A protein surface rich in leucine, methionine and valine, interrupted by a few charges, poses a problem of balance: a binder must match its shape, and any polar group covered along the way loses contact with water. The target here, an S100/CaBP-9k-type calcium binding subdomain domain-containing protein from Elopomorpha, presents such a site on its helices. Every structure and binding outcome described below is a computational prediction rather than a measurement.

Target sequence: MGGSAFSSGKRDQPRPKTEPNLTSKKIPKSVPISKQLSSIKALARGTDLEKAMATALLVFYNSAGPDGRVSKGDVRELLVTQFQTFMQGQESKPKYKETMADLRKDEDKRIAVEDFMLFLLGLTVSSDLLTEIQGAGMQ

Starting minibinder, 75 residues: NSAIIKIIIILVIIIVFFVQQFGEGALEKVLKIIDEDEPEEISQRVRKEIEENYDEIKDMPLGEVEEFAEKRLNQ

Predicted starting complex, target first:
Amino acid sequence: MGGSAFSSGKRDQPRPKTEPNLTSKKIPKSVPISKQLSSIKALARGTDLEKAMATALLVFYNSAGPDGRVSKGDVRELLVTQFQTFMQGQESKPKYKETMADLRKDEDKRIAVEDFMLFLLGLTVSSDLLTEIQGAGMQ
Amino acid sequence: NSAIIKIIIILVIIIVFFVQQFGEGALEKVLKIIDEDEPEEISQRVRKEIEENYDEIKDMPLGEVEEFAEKRLNQ
């Protein structure tokens, strides 16, 4: 006469039904960016580069208005807050000065996502990280 | 040089990304940024790889572009 002890402690419910409040589409900027980024990182698909690019796009669109654009002033804030480690120590770099000077002119002008990604690319290409890798090859 | 090759591969992938996301009009904009901020030997090699292979790589998934570029540049 065998007894078995068990618990039904499986990781049980896949995807339970969400409550209506959790599916509300009326919270565009109330979702914290860190939570949105965690959702991207949980994606089972995509290379690390694709996830990084999707993250940058998400950061931009989280700040965008109904026209899908972000003011230059807000783009400047995105760069210094969301890319802080990347931006530290670059204030003397010509690309940094050029980018920030451009973003200070007409701060209310609306920037499309392509221009944001180009600003980010320029800062990345000129960054100390890439420059240090290039310097290992000695110019 | 392995570090220089990796940089060139990354830049090629980034170019393909911009073209896929924003259209062929983004190609020259991205190349201009690279020309302005990279050493000439890197920017010239990136332009060469794009000119020679664009029609093949512009529609590839980015992971495949990485493999393609690695095989090209490590031969």

In the binder's first helix, F17 lies against target M53, F18 against target M117, L118 and L121, and F22 against target V113, E114 and M117. The second helix runs past target L118 and L121 toward V125. Each mutant is made from, and compared with, the reference, meaning the best design so far.

## Mutant 1

Changing F to I at position 17 and E to I at position 38 gives a mutant that scores far below the starting design. Binder F17 originally meets target M53, and E38, in the loop after helix 2, meets target V125. The mutant cannot be placed reliably on the target. Losing the broad aromatic ring is a plausible cause, but the paired changes cannot be separated.

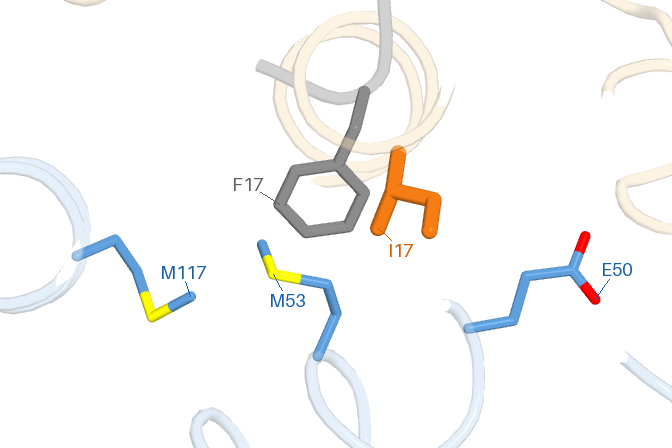
F to I at position 17, with the old side chain gray, the new one orange, and target E50, M53 and M117 blue. Throughout, dashed lines are the polar contacts of just the one model drawn; only those that persist from model to model count as bonds in the text.

## Mutant 2

With D to N at position 37, in helix 2, predicted binding is stronger, and this becomes the reference. Asparagine gives up aspartate's salt bridge to target K95 but stays against target V125 and S126, while binder F17 gains target L57. An exposed salt bridge can be worth little, and a neutral amide is probably cheaper than a charge to bury beside valine.

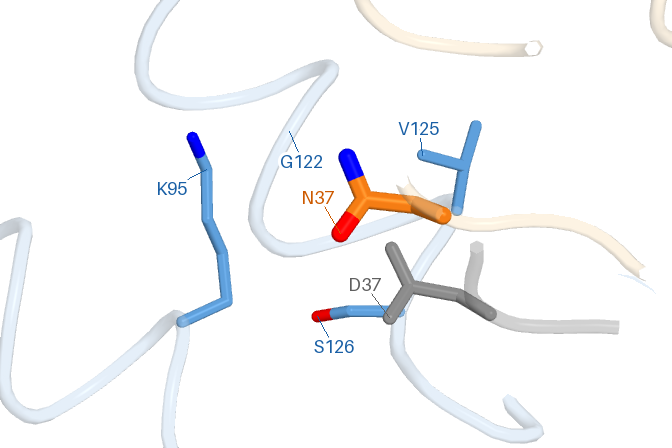
D to N at position 37, with target K95, G122, V125 and S126.

## Mutant 3

F to Q at position 17 with E to K at position 38 is predicted to be very harmful. In the reference, binder F17 spans target M53, L57 and M117, and E38 rests on target V125. No dependable binding arrangement emerges afterward. Polar glutamine likely suits the ring's nonpolar surroundings poorly, though the charge reversal may contribute.

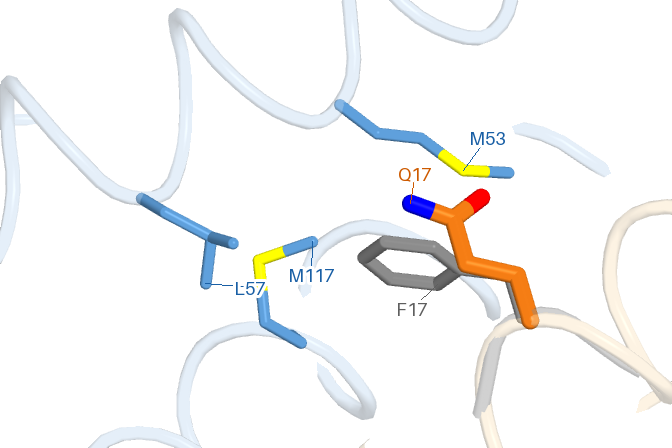
F to Q at position 17, overlaid on the reference pose, with target M53, L57 and M117.

## Mutant 4

The combination of E to P at position 38 and E to Q at position 66 scores below the reference. Proline only grazes target V125, where glutamate made fuller contact, and position 66 in helix 4 stays marginal to target T47. Helix 1 gains contacts with target I133, L49 and M53, but binder F17 loses target M117. Proline's short reach and constrained backbone may outweigh those gains.

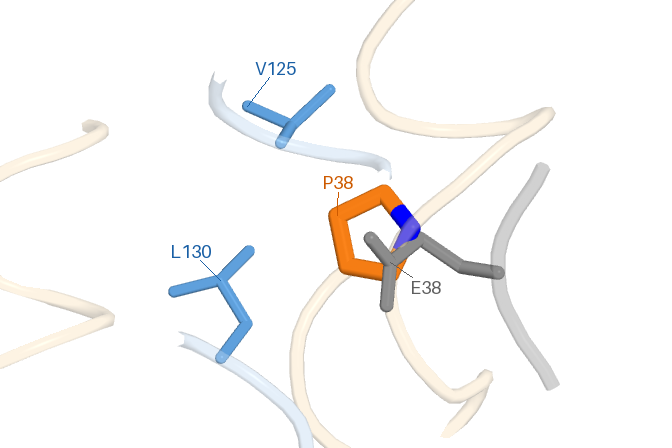
E to P at position 38, with target V125 and L130.

## Mutant 5

L to F at position 62, in helix 4, is predicted to be harmless but no improvement, and is not kept. Either side chain lies against target E50, and binder E66 now meets target T47. A larger hydrophobic group presumably has little to gain from a charged neighbor.

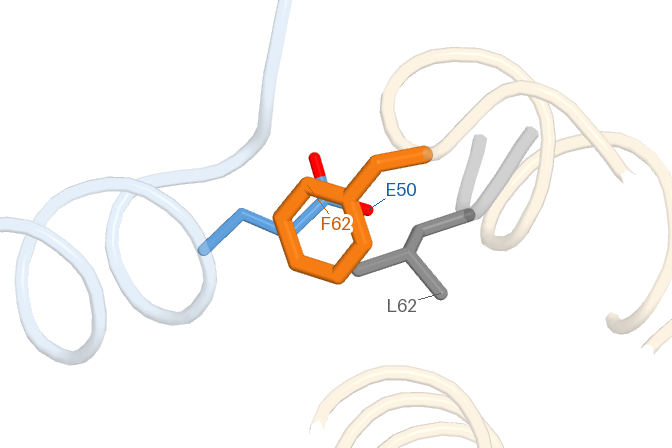
L to F at position 62, with target E50.

## Mutant 6

After I to Y at position 10 and F to K at position 22, both in helix 1, predicted binding is much weaker. Binder I10 only brushes target L49, whereas F22 covers target V113, E114 and M117. The mutant's position on the target is uncertain. Lysine could in principle pair with E114, but probably cannot replace a ring lying across valine and methionine. The bulkier tyrosine may also interfere.

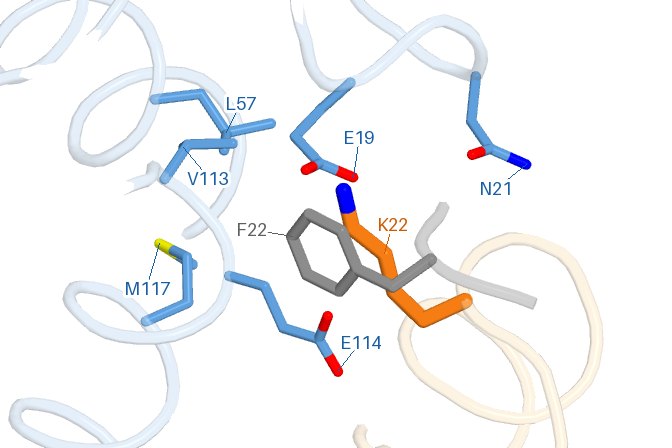
F to K at position 22, overlaid on the reference pose, with target E19, N21, L57, V113, E114 and M117.

## Mutant 7

This mutant carries F to L at position 17 and Q to D at position 21, and it scores far below the reference. Binder F17 sits on target M53, L57 and M117, with Q21 one helical turn away at the edge of L57. No reliable complex is predicted afterward. Leucine preserves hydrophobicity, so its smaller surface, the new charge near L57, or both may be responsible.

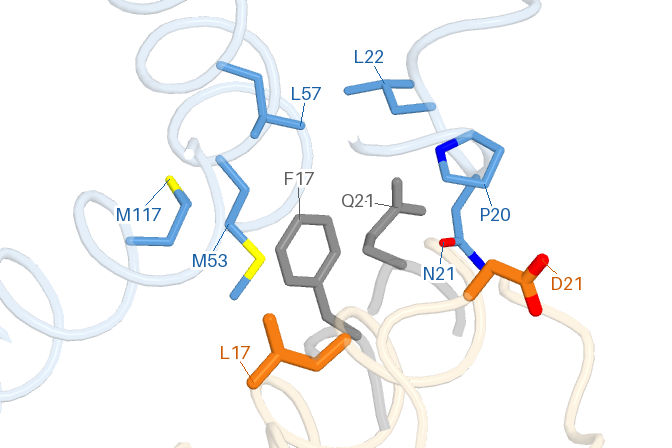
F to L at position 17 and Q to D at position 21, overlaid on the reference pose, with target P20, N21, L22, M53, L57 and M117.

## Mutant 8

On its own, F to K at position 18 is predicted to be very harmful. The ring normally nestles among target M117, L118 and L121, and with lysine the binder finds no convincing placement. Here the loss belongs to a single change. The likely reason is that lysine removes aromatic packing and brings a charge into a nonpolar patch.

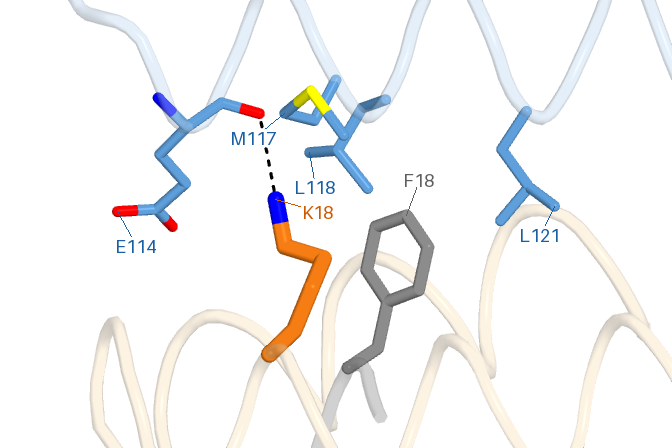
F to K at position 18, with target E114, M117, L118 and L121.

## Mutant 9

K to E at position 6 plus F to R at position 22 makes predicted binding far weaker. Binder K6, early in helix 1, has no consistent partner in the reference, while F22 engages target V113, E114 and M117. The mutant's binding geometry is unresolved. As in mutant 6, suspicion falls on trading that ring for a positive charge, although neither mutant isolates it.

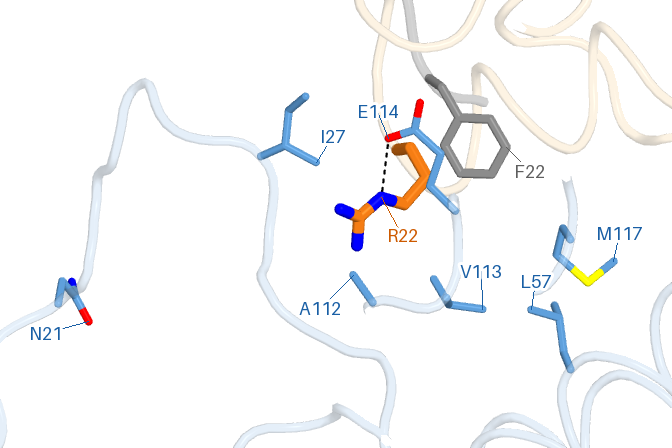
F to R at position 22, with target N21, I27, L57, A112, V113, E114 and M117.

## Mutant 10

N to V at position 37 scores level with the reference, so asparagine stays. Valine keeps target V125 and S126 and adds target K95, which also forms a salt bridge with binder E36. Meanwhile binder F17 loses target L57. Since valine and asparagine fare alike, the earlier gain here may reflect removal of the charge more than anything particular to an amide.

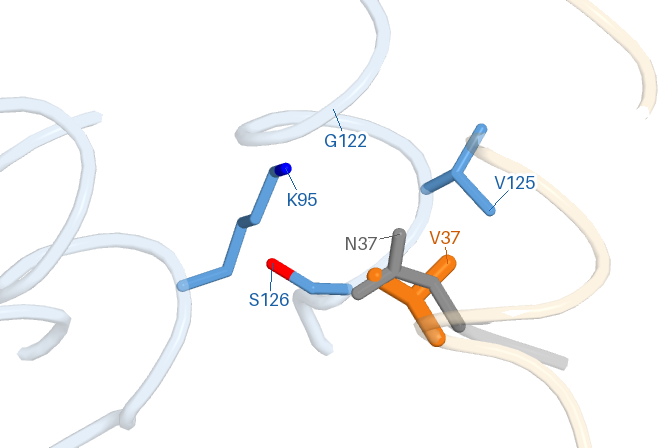
N to V at position 37, with target K95, G122, V125 and S126.

## Mutant 11

Together, I to L at position 7 and A to S at position 26 are predicted to be helpful, and both enter the reference. In helix 1, leucine settles against target L130, which isoleucine hardly reached. In helix 2, position 26 remains at the fringe of target E114. Leucine branches farther from the backbone and may fit better, but the binder also shifts on the target, so neither change can claim the credit alone.

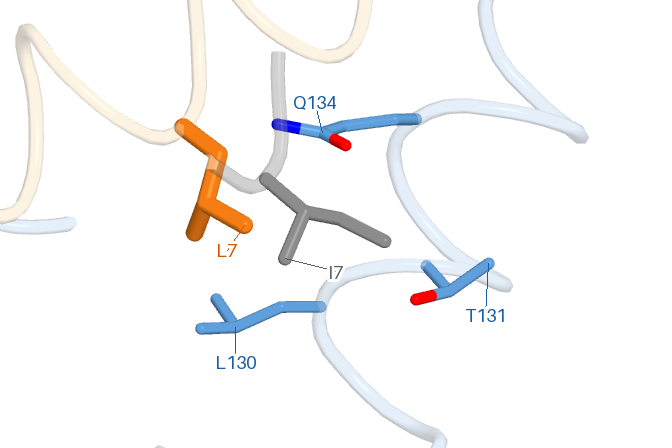
I to L at position 7, with target L130, T131 and Q134.

## Mutant 12

With F to E at position 17 and Q to R at position 21, the design scores far below the new reference. The binder shifts, and glutamate retains target M53 but loses the ring's contact with target L57. Arginine lies against L57 much as glutamine did. A carboxylate beside methionine is probably costly, a reminder that a contact need not be favorable.

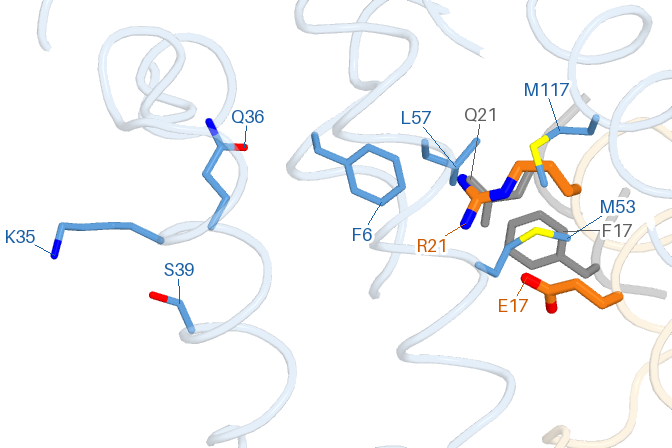
F to E at position 17 and Q to R at position 21, with target F6, K35, Q36, S39, M53, L57 and M117.

## Mutant 13

I to D at position 14 with F to W at position 22 leaves predicted binding much weaker. The partners are unchanged: target L121 for position 14 in helix 1, and target V113, E114 and M117 for position 22. Contacts alone therefore do not explain the drop. Burying aspartate against leucine is a likely penalty, and the effect of tryptophan by itself remains unknown.

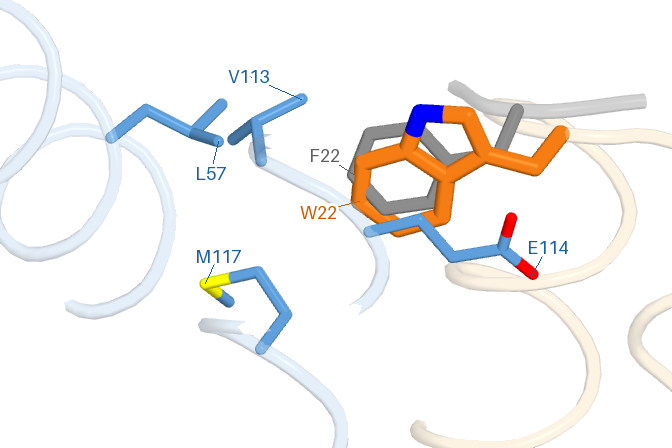
F to W at position 22, with target L57, V113, E114 and M117.

## Mutant 14

The helix 1 changes I to S at position 10 and L to V at position 11 are predicted to be very harmful. The original residues merely skim target L49 and V125, respectively, and their replacements have no lasting contact. Such small losses hardly account for the result. Smaller side chains with lower helix propensity may undermine the binder's own fold.

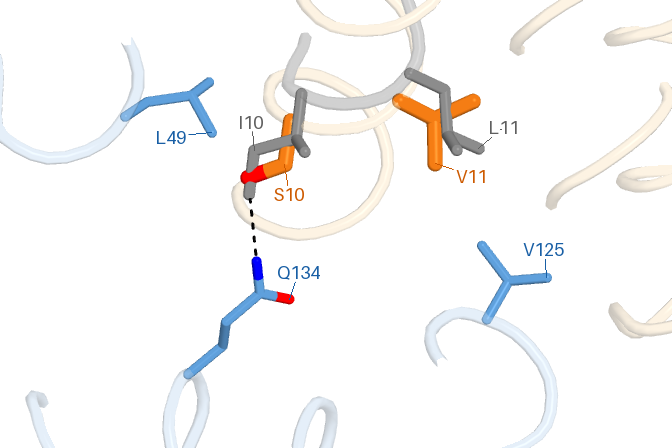
I to S at position 10 and L to V at position 11, with target L49, V125 and Q134.

## Mutant 15

Pairing A to G at position 3 with S to N at position 26 scores far below the reference. Binder A3 and S26 make only glancing contact with target Q134 and E114, respectively, yet the mutant has no well-defined bound position. The contacts offer little explanation, though flexible glycine might fray the start of helix 1.

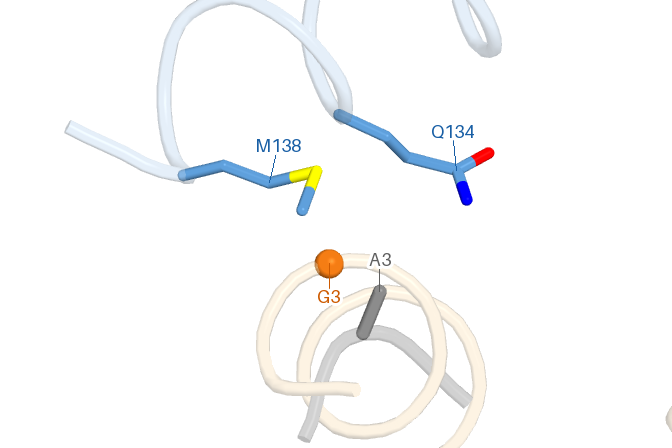
A to G at position 3, with target Q134 and M138.

## Mutant 16

For I to R at position 13 with F to N at position 18, predicted binding is far weaker. Binder I13, in helix 1, has no regular partner in this reference, but F18 reaches target M53, M117, L118 and L121. The mutant cannot be docked with confidence. Losing that ring to a polar group is the likelier cause, in line with mutant 8.

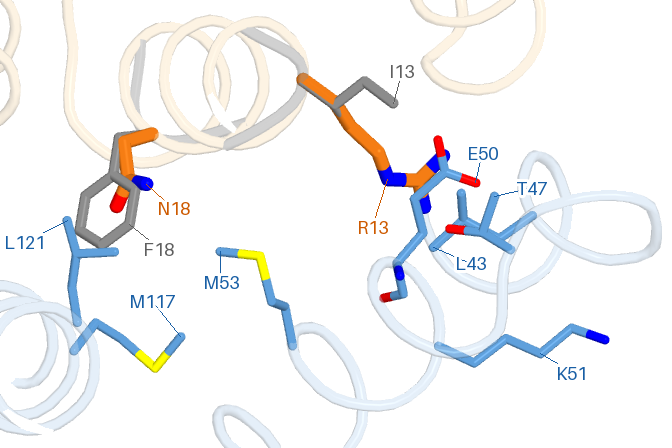
F to N at position 18 and I to R at position 13, overlaid on the reference pose, with target L43, T47, E50, K51, M53, M117 and L121.

## Mutant 17

N to S at position 1 with E to L at position 38 scores above the reference, and both changes are carried forward. The terminal residue has no consistent target contact in either form. In the loop, glutamate by now only brushes target V125, whereas leucine rests against it. This nonpolar match probably supplies the gain, although it is not isolated. Isoleucine here in mutant 1 came with the loss of F17, which could have masked any benefit.

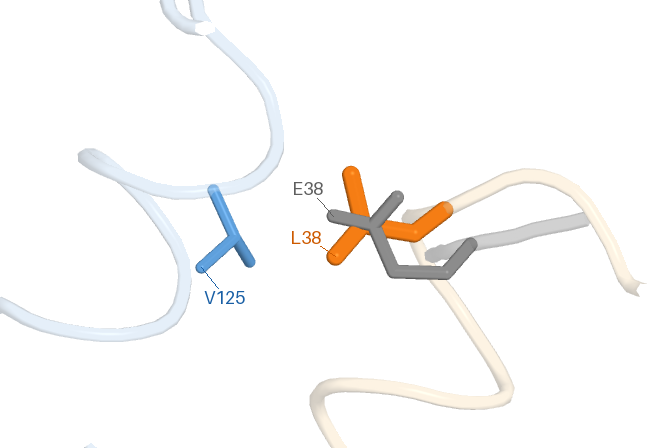
E to L at position 38, with target V125.

## Mutant 18

I to T at position 13 leaves predicted binding about the same and is not adopted. In the current reference, isoleucine meets target L49. Threonine keeps that contact, and binder S26 gains a hydrogen bond to target E114. Threonine's similar branching and its methyl group may be enough at this position.

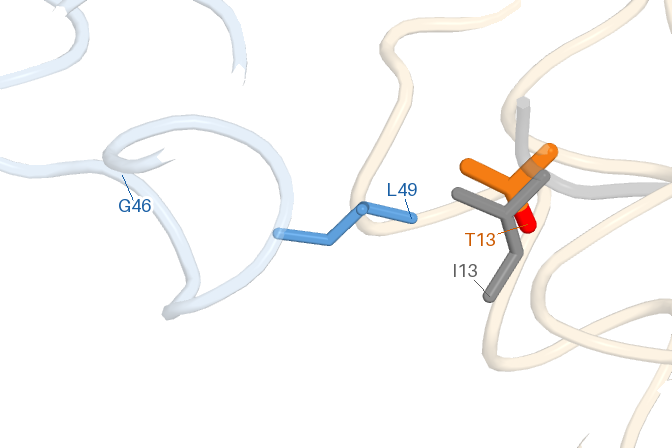
I to T at position 13, with target G46 and L49.

## Mutant 19

V to Y at position 19, in helix 1, scores on a par with the reference, which stays unchanged. Neither residue makes sustained contact with the target. Successive helix residues point about a hundred degrees apart, so this neighbor of binder F18 probably faces away from the site and has room for a ring.

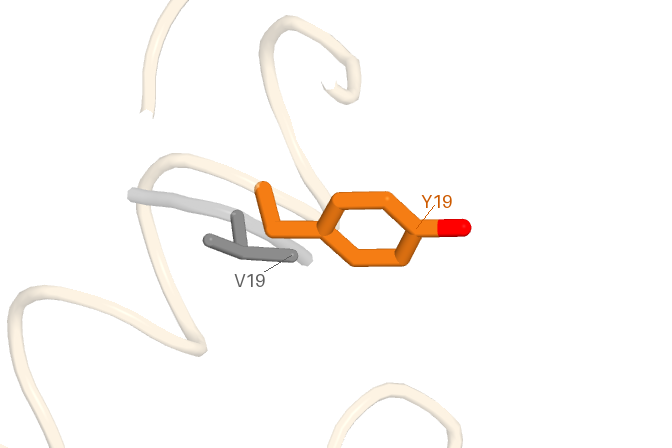
V to Y at position 19, with no target residue near enough to be drawn.

## What the predictions favor

The best design is mutant 17, which scores far above the start and has a confidently predicted interface. It carries N to S at position 1, I to L at position 7, A to S at position 26, D to N at position 37 and E to L at position 38.

Final sequence: SSAIIKLIIILVIIIVFFVQQFGEGSLEKVLKIIDENLPEEISQRVRKEIEENYDEIKDMPLGEVEEFAEKRLNQ

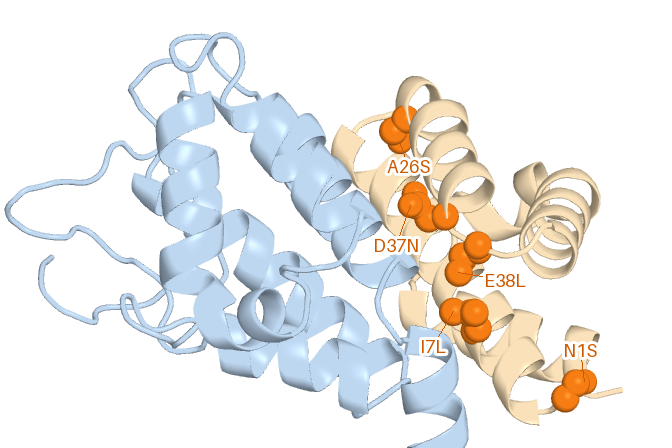
The final complex, with the target pale blue, the binder pale orange, and side chains that differ from the start as orange spheres.

The predictions favor an aromatic core on binder helix 1: F17 against target M53, L57 and M117, F18 against target M117, L118 and L121, and F22 against target V113, E114 and M117. Every mutant replacing one of these phenylalanines scores far lower, although only position 18 is tested alone. Binder I14, V30 and I33 add aliphatic cover around target L121, and binder K29 forms a salt bridge with target E114.

Beyond that core, the predictions favor a neutral residue at binder position 37, even at the price of a salt bridge. Leucines at position 7, against target L129, L130 and I133, and at position 38, against target V125, also look favorable, though each arrives with a second change. Positions 13, 19 and 62 tolerate threonine, tyrosine and phenylalanine, respectively. The changes to avoid, on these predictions, are charged or polar groups at positions 14, 17, 18 and 22 and, more tentatively, proline at 38 and substitutions that could loosen helix 1.